# Fitting a minibinder to aspartate 1-decarboxylase

A phenylalanine ring on a loop marks this site on bacterial aspartate 1-decarboxylase, with polar loop residues and an arginine-bearing strand nearby. The binder is a helical protein of 82 residues. All structures and outcomes here come from computer prediction, not from laboratory measurement.

Target sequence: MFIEVVKSKIHRVTVTEANLNYIGSITIDEDLLDAANLIANEKVSIVNNNNGERFETYIIKGERGSGVVCLNGAAARKAQPGDIIIVMSYAMMDFEEAKTFKPSVVFPDTATNKLI

Starting binder: GVDLAALSPRERMAYYLREIRRLYKSGADISLAVYEAIVEKLAAAAAESPKLRNTGENIAEYMRQQPDKFLKNIDKAVERFQ

Folding the sequences together gives this model.
Amino acid sequence: MFIEVVKSKIHRVTVTEANLNYIGSITIDEDLLDAANLIANEKVSIVNNNNGERFETYIIKGERGSGVVCLNGAAARKAQPGDIIIVMSYAMMDFEEAKTFKPSVVFPDTATNKLI
Amino acid sequence: GVDLAALSPRERMAYYLREIRRLYKSGADISLAVYEAIVEKLAAAAAESPKLRNTGENIAEYMRQQPDKFLKNIDKAVERFQ
Repeated sequence: MFIEVVKSKIHRVTVTEANLNYIGSITIDEDLLDAANLIANEKVSIVNNNNGERFETYIIKGERGSGVVCLNGAAARKAQPGDIIIVMSYAMMDFEEAKTFKPSVVFPDTATNKLI
Repeated sequence: GVDLAALSPRERMAYYLREIRRLYKSGADISLAVYEAIVEKLAAAAAESPKLRNTGENIAEYMRQQPDKFLKNIDKAVERFQ
């Protein structure tokens, strides 16, 4: 039996920029992507703690060490700079495999989006 | 001793991180109760500053959810809050 489980989570980072005039995506500092086992083009679910919005988009790699968390396109209508978000991705896997699977979860310094 | 009441919120967070580091590097087992008490004090200190509140909540959650990983990286955490 296959189930969907959390594979990756970036817990509570600050949106640094929101750009309406681009294709819908989220640009994330590559240090955060590596630490959370996330890759470019991966589908992510985003929760905005400030306004309660929930939406999906895909990842673009951001400059390593920059702390960038930038929402692009239509996603930018659902957040503004300074909002606190959670970024999650999911994987489909067999139920028995899922029992021992450990998700990649990071808790950055929310003020800078840098790893602690 | 250290007069915690004289320290800023950031300085108290740094103090608690150094206390965790000291305990971890001593080689003694850190009791769950002592560890959780330090987590709560760190979070409370951060909550006194609007600029530190969200960061302190993230550190506390990191300490609760991934204690072994946090402790293995304690020098990095202490350095970040100097």

Each round makes replacements in the baseline, the best design so far, and is compared with it. Residues belong to the binder unless marked as the target's.

## Round 1

Problem: What follows from K to N at position 76 and R to N at position 80, both in helix 4?

Solution: The pair ranks worse. In the baseline, K76 rests against target I116 and R80 hydrogen-bonds to the backbone of target L115. The variant cannot be placed reliably, so its contacts are unknown, but asparagine may be too short to reach either partner.

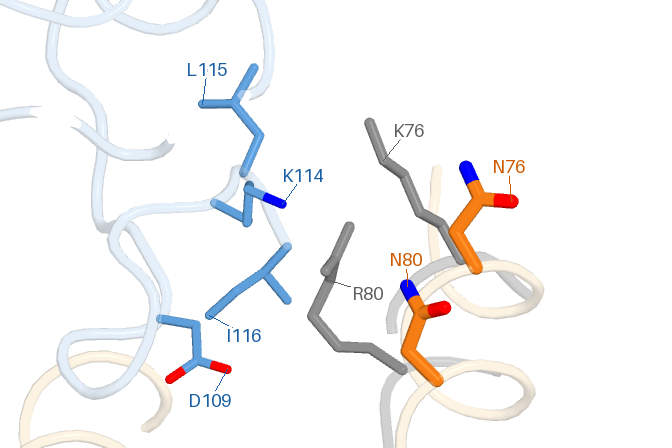
K to N at position 76 and R to N at position 80, overlaid on the baseline pose near target L115 and I116, with old side chains gray, new ones orange and target residues blue. These views use one predicted model apiece and draw its polar contacts as dashes; the text follows the consensus of the predictions, so the two can differ.

## Round 2

Problem: How does helix 3 take N to Y at position 58 with E to M at position 61?

Solution: The variant comes out far behind in the prediction. N58 hydrogen-bonds to the target backbone at H11, R12 and P108, and to target R12 and T110, while E61 lies against target F107. No dependable complex emerges. Tyrosine probably cannot fit where the small amide does, though the replacements are not separated.

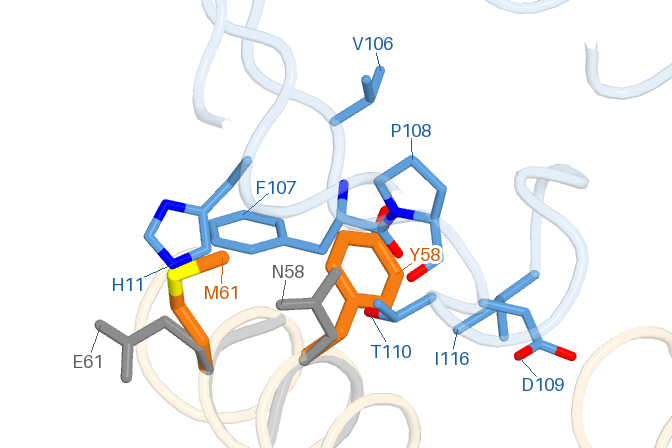
N to Y at position 58 and E to M at position 61, overlaid near target H11, F107 and P108.

## Round 3

Problem: What does I to K at position 59, in helix 3, do alone?

Solution: It is predicted to be severely damaging. I59 makes a nonpolar contact with target I116, whereas the lysine variant has no clear placement. Burying a charge against that hydrocarbon side chain is a likely cost.

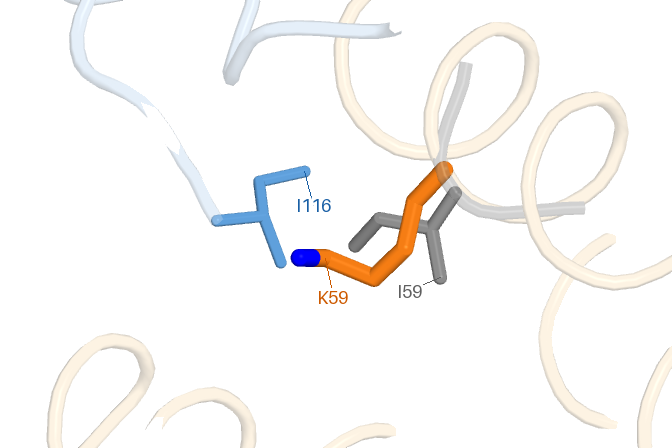
I to K at position 59, overlaid beside target I116.

## Round 4

Problem: How do T to D at position 55 and Y to R at position 62 fare in helix 3?

Solution: They rank far worse. T55 hydrogen-bonds to target D109 and the backbone of target A111, and Y62 lies against target F107 and I116. The new contacts are uncertain. Aspartate may repel target D109, and arginine may cover the nonpolar pair less well than a ring.

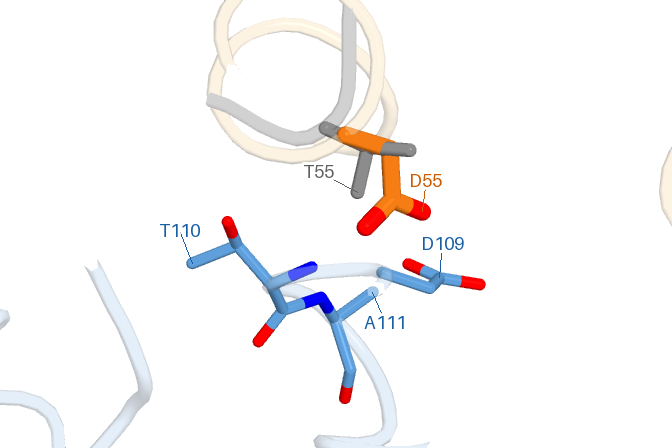
T to D at position 55, overlaid near target D109, T110 and A111.

## Round 5

Problem: What comes of Q to M at position 65, in helix 3, with A to L at position 77, in helix 4?

Solution: The result is expected to be a weaker binder. Q65 leans on target F107, and A77 only grazes target I116. Both replacements add hydrophobic surface near nonpolar partners, yet no trustworthy arrangement results, so shape may matter more here.

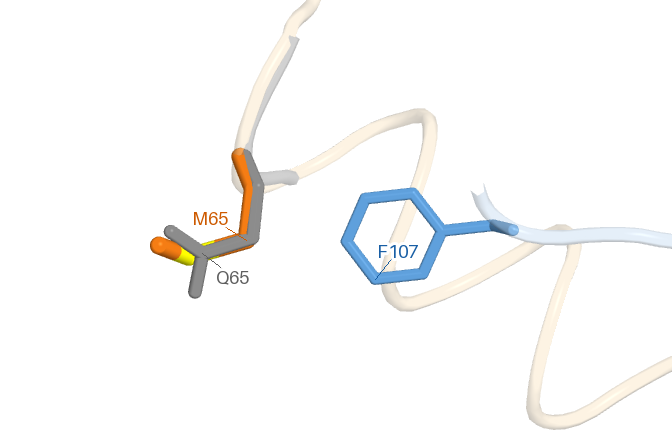
Q to M at position 65 beside target F107.

## Round 6

Problem: What about A to L at position 77 by itself?

Solution: It ranks far worse. Alanine's light touch on target I116 gives way to an uncertain placement, suggesting too little room for leucine. This replacement could account for the loss in round 5, where methionine may even have softened it.

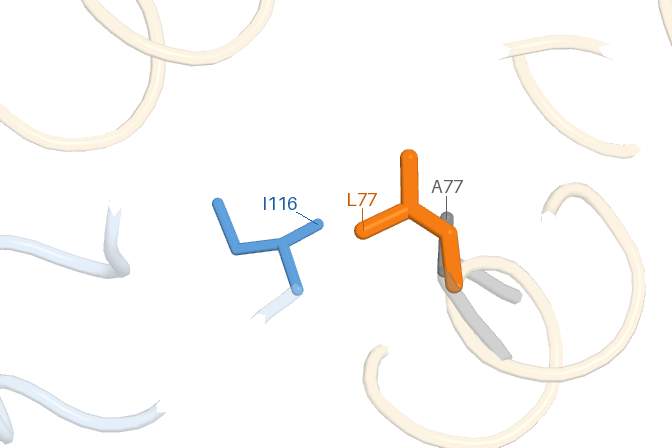
A to L at position 77 beside target I116.

## Round 7

Problem: How does helix 3 respond to N to S at position 54 and N to L at position 58?

Solution: A much weaker binder is predicted, with unresolved contacts. In the baseline, N54 hydrogen-bonds to target R12 and sits against target I84 and T110. Serine shortens that reach, while leucine roughly matches N58 in size but cannot make its side-chain hydrogen bonds. Either loss could matter.

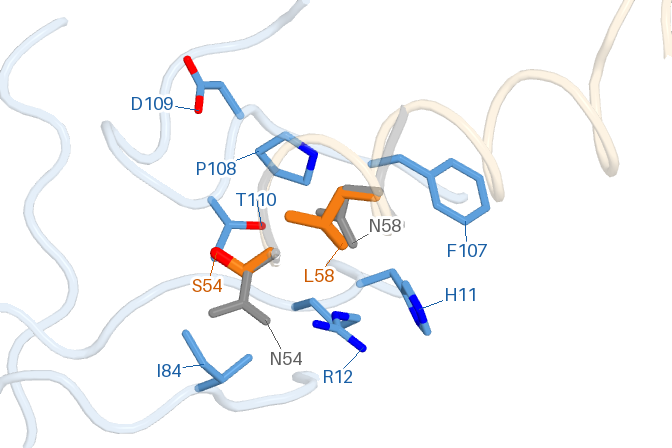
N to S at position 54 and N to L at position 58, overlaid near target R12, I84 and P108.

## Round 8

Problem: Where do N to E at position 54 and K to M at position 76 leave the design?

Solution: It falls far behind in the prediction. Glutamate might seem suited to target R12, a partner of N54, and methionine to target I116, the partner of K76. The variant finds no reliable position, however, and the old contacts do not explain why.

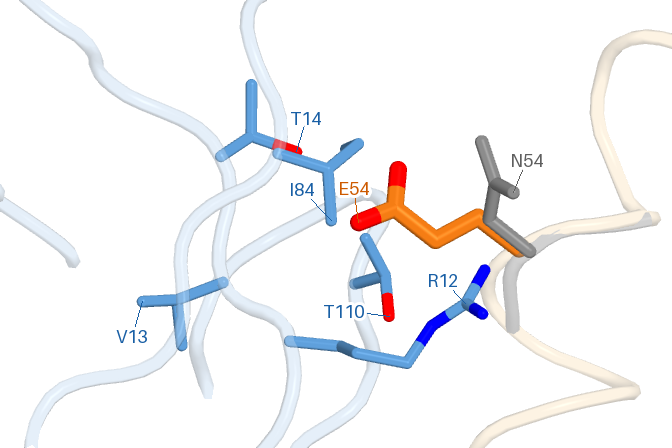
N to E at position 54, overlaid near target R12, I84 and T110.

## Round 9

Problem: What is the effect of I to P at position 30, in a loop?

Solution: It is predicted to be advantageous and joins the baseline. Neither residue keeps contact with the target. Elsewhere, T55 gains hydrogen bonds to target T110, while N58 loses its bond there and settles against target F107. Proline may act indirectly by stiffening the binder's loop.

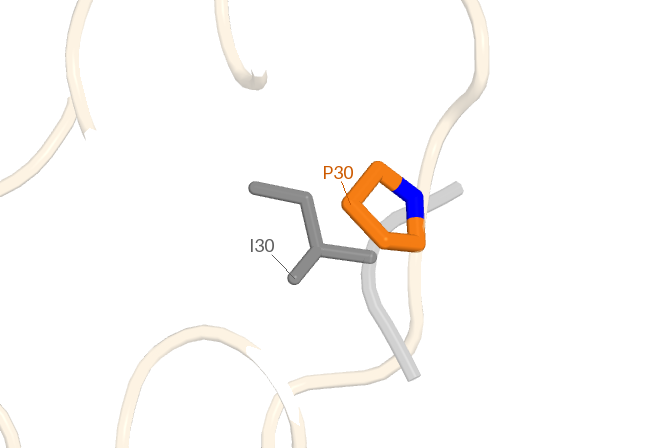
I to P at position 30, with no target residue close enough to draw.

## Round 10

Problem: How do T to H at position 55 and R to H at position 80 compare with the baseline?

Solution: They rank far worse. T55 is hydrogen-bonded to target D109 and T110, and R80 to the backbone of target L115. The histidine variant has no dependable placement. A ring may be too bulky at the first position or too short at the second.

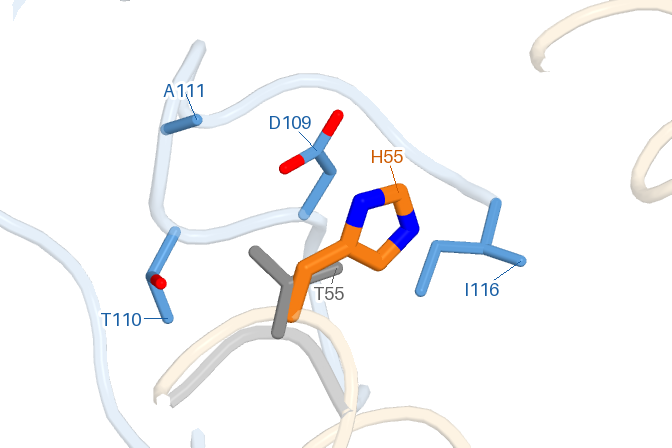
T to H at position 55, overlaid near target D109, T110 and A111.

## Round 11

Problem: What happens when N to E at position 54 accompanies N to Y at position 58?

Solution: The combination is predicted to be highly damaging. N54 rests on target I84 and T110, and N58 links the target's strand and loop through their backbones. The new geometry is unclear, but disruption of that link is a plausible cause.

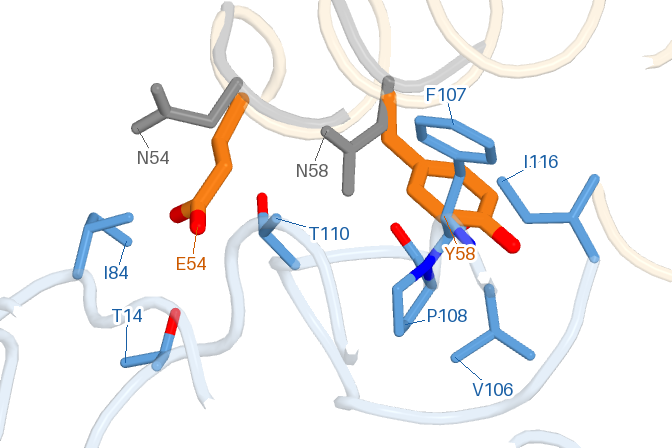
N to E at position 54 and N to Y at position 58, overlaid near target I84, F107 and T110.

## Round 12

Problem: What if N to Y at position 58 is paired with Y to I at position 62?

Solution: The design ranks far worse and cannot be positioned with confidence. It gives up both the N58 amide and the Y62 ring that spans target F107 and I116. Isoleucine is nonpolar but may cover less of that surface; its own share is unknown.

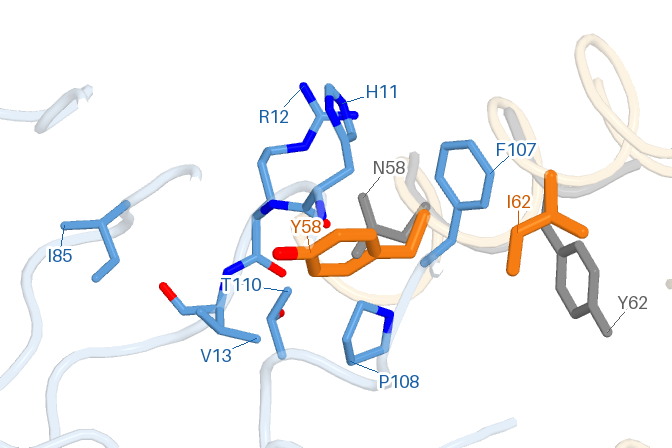
N to Y at position 58 and Y to I at position 62, overlaid near target R12, F107 and P108.

## Round 13

Problem: How do M to I at position 63, in helix 3, and L to F at position 71, in helix 4, fare?

Solution: They come out ahead in the prediction, and both are kept. Neither position holds a target contact before or after. However, N54 now presses against target R12, and R80 against target D109 and I116. One or both replacements may adjust how the helices sit together.

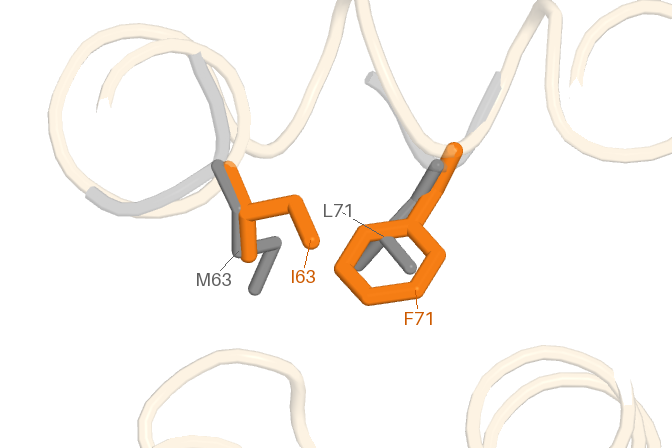
M to I at position 63 and L to F at position 71, with no target residue close enough to draw.

## Round 14

Problem: What does a charge reversal in helix 3, K to E at position 51, do?

Solution: It is predicted to be tolerated, ranking about level, and is not kept. Lysine brushes target A111, and glutamate brushes target T110 and A111, while R80 loses a contact with target K114. Position 51 seems too peripheral for its charge alone to matter much.

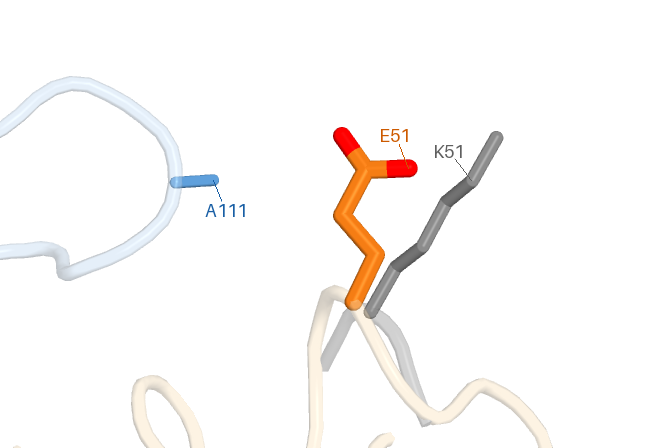
K to E at position 51 beside target A111.

## Round 15

Problem: What follows from Y to R at position 62 with Q to F at position 65?

Solution: The variant is expected to be a far weaker binder. Both original residues lie against target F107, and Y62 also meets target I116. No reliable complex is modelled, so a new ring at position 65 apparently cannot stand in for the one removed, and may carry its own cost.

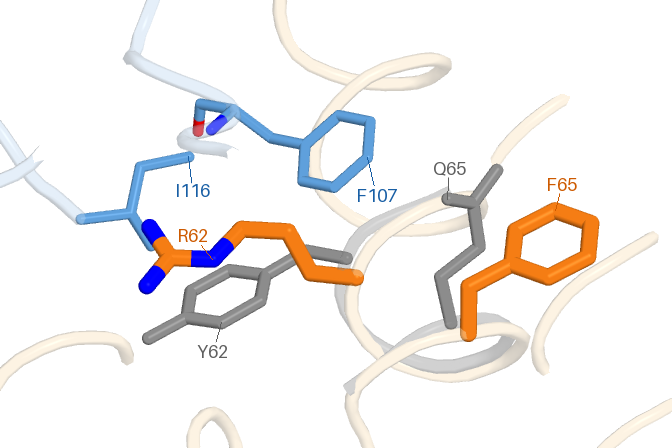
Y to R at position 62 and Q to F at position 65, overlaid near target F107 and I116.

## Round 16

Problem: How do T to D at position 55 and Y to R at position 62 behave on the present baseline?

Solution: As in round 4, they rank far worse, with no settled placement. T55 now hydrogen-bonds along target D109, T110 and A111, and Y62 still covers target F107 and I116. Added charge probably suits at least one of these settings poorly.

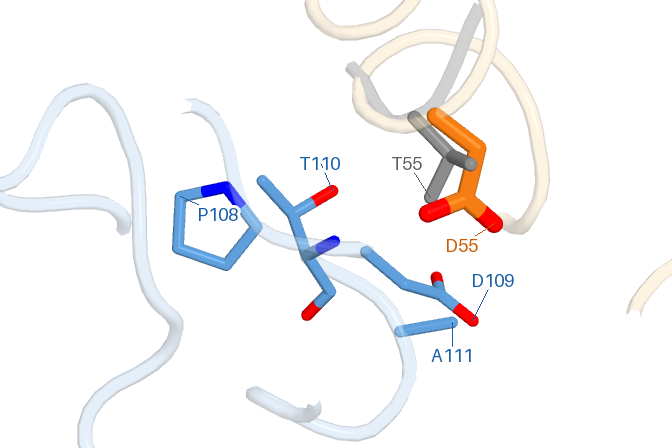
T to D at position 55, overlaid near target P108, D109, T110 and A111.

## Round 17

Problem: What comes of N to F at position 54 with Q to K at position 66, in the loop after helix 3?

Solution: The pair comes out far behind in the prediction, leaving the new contacts unknown. N54 sits against target R12 and T110, while Q66 touches target F107 and hydrogen-bonds to the backbone of target V105. Phenylalanine may crowd its neighbours, and lysine may not reproduce the amide's bond.

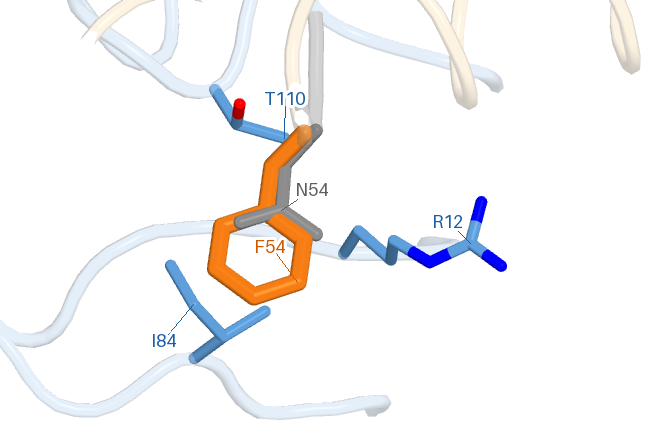
N to F at position 54, overlaid near target R12, I84 and T110.

## Round 18

Problem: How does helix 3 take K to E at position 51 with E to D at position 57?

Solution: The design ranks better and becomes the baseline. E51 again only skims target T110 and A111. E57 forms a salt bridge with target R12, which the shorter D57 hardly reaches. Elsewhere, binder R10 gains a salt bridge with target D109, A77 closes on target I116, and R80 shifts from target D109 and K114 to target L115. N54 loses its contact with target R12.

Since E51 alone makes little difference, the gain appears to need D57, perhaps together with E51. The shorter side chain may let the binder settle differently.

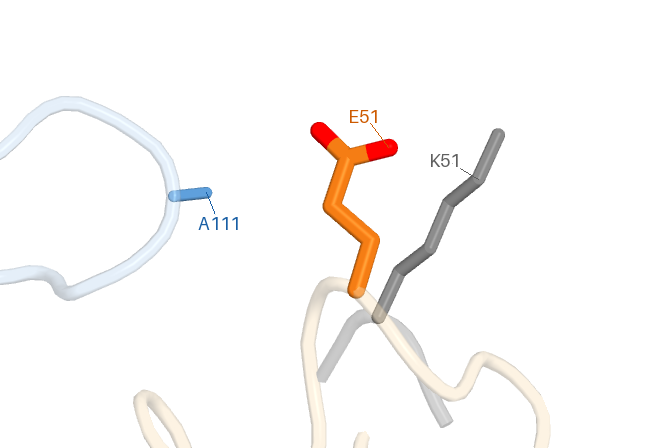
K to E at position 51 next to target A111.

## Round 19

Problem: What is the effect of E to K at position 61 with R to L at position 80?

Solution: It is predicted to be severely damaging. E61 lies against target F107 and R80 against target L115, but the variant's placement is uncertain. The charge reversal, leucine's shorter reach or both could be responsible.

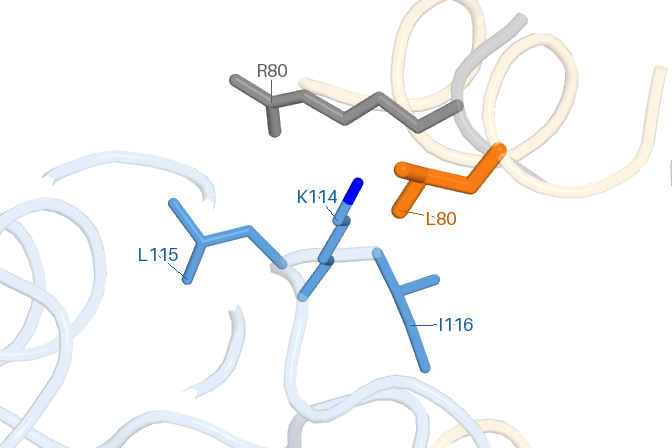
R to L at position 80, overlaid near target K114, L115 and I116.

## The resulting design

The best design comes from round 18 and ranks far better than the start, with a confidently predicted interface. It carries the new residues P30, E51, D57, I63 and F71.

Final binder: GVDLAALSPRERMAYYLREIRRLYKSGADPSLAVYEAIVEKLAAAAAESPELRNTGDNIAEYIRQQPDKFFKNIDKAVERFQ

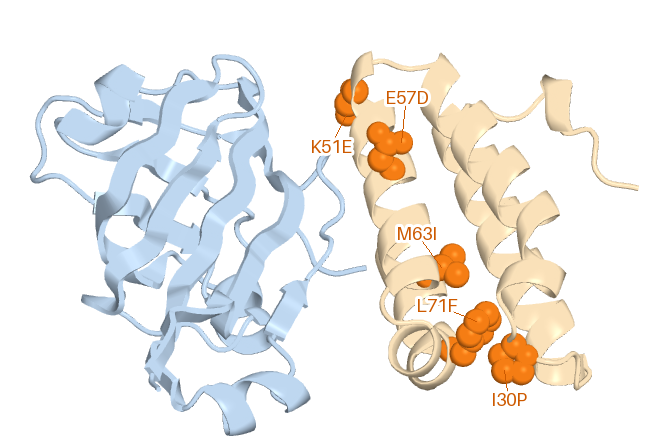
The final complex, with the target pale blue, the binder pale orange and side chains that differ from the start as orange spheres.

## What this target wants from a binder

The predictions favor small, neutral, polar side chains at positions 54, 55 and 58 of helix 3. N58 bonds to the target backbone at H11, R12 and P108, T55 bonds along target D109 to A111, and N54 fits against target I84 and T110.

Around target F107 and I116, they favor nonpolar I59 and aromatic Y62, flanked by the long side chains of E61, Q65 and Q66. Helix 4 contributes a small A77 and a long R80 that reaches target L115.

The clearest things to avoid are lysine at position 59 and leucine at position 77, each predicted to be very damaging alone. Bulk or charge in the polar cluster and loss of the Y62 ring also look unfavorable, though that evidence comes from paired replacements. Overall, the predictions favor keeping the central side chains and adjusting the rim and the binder's own framework, even at the cost of a salt bridge to target R12.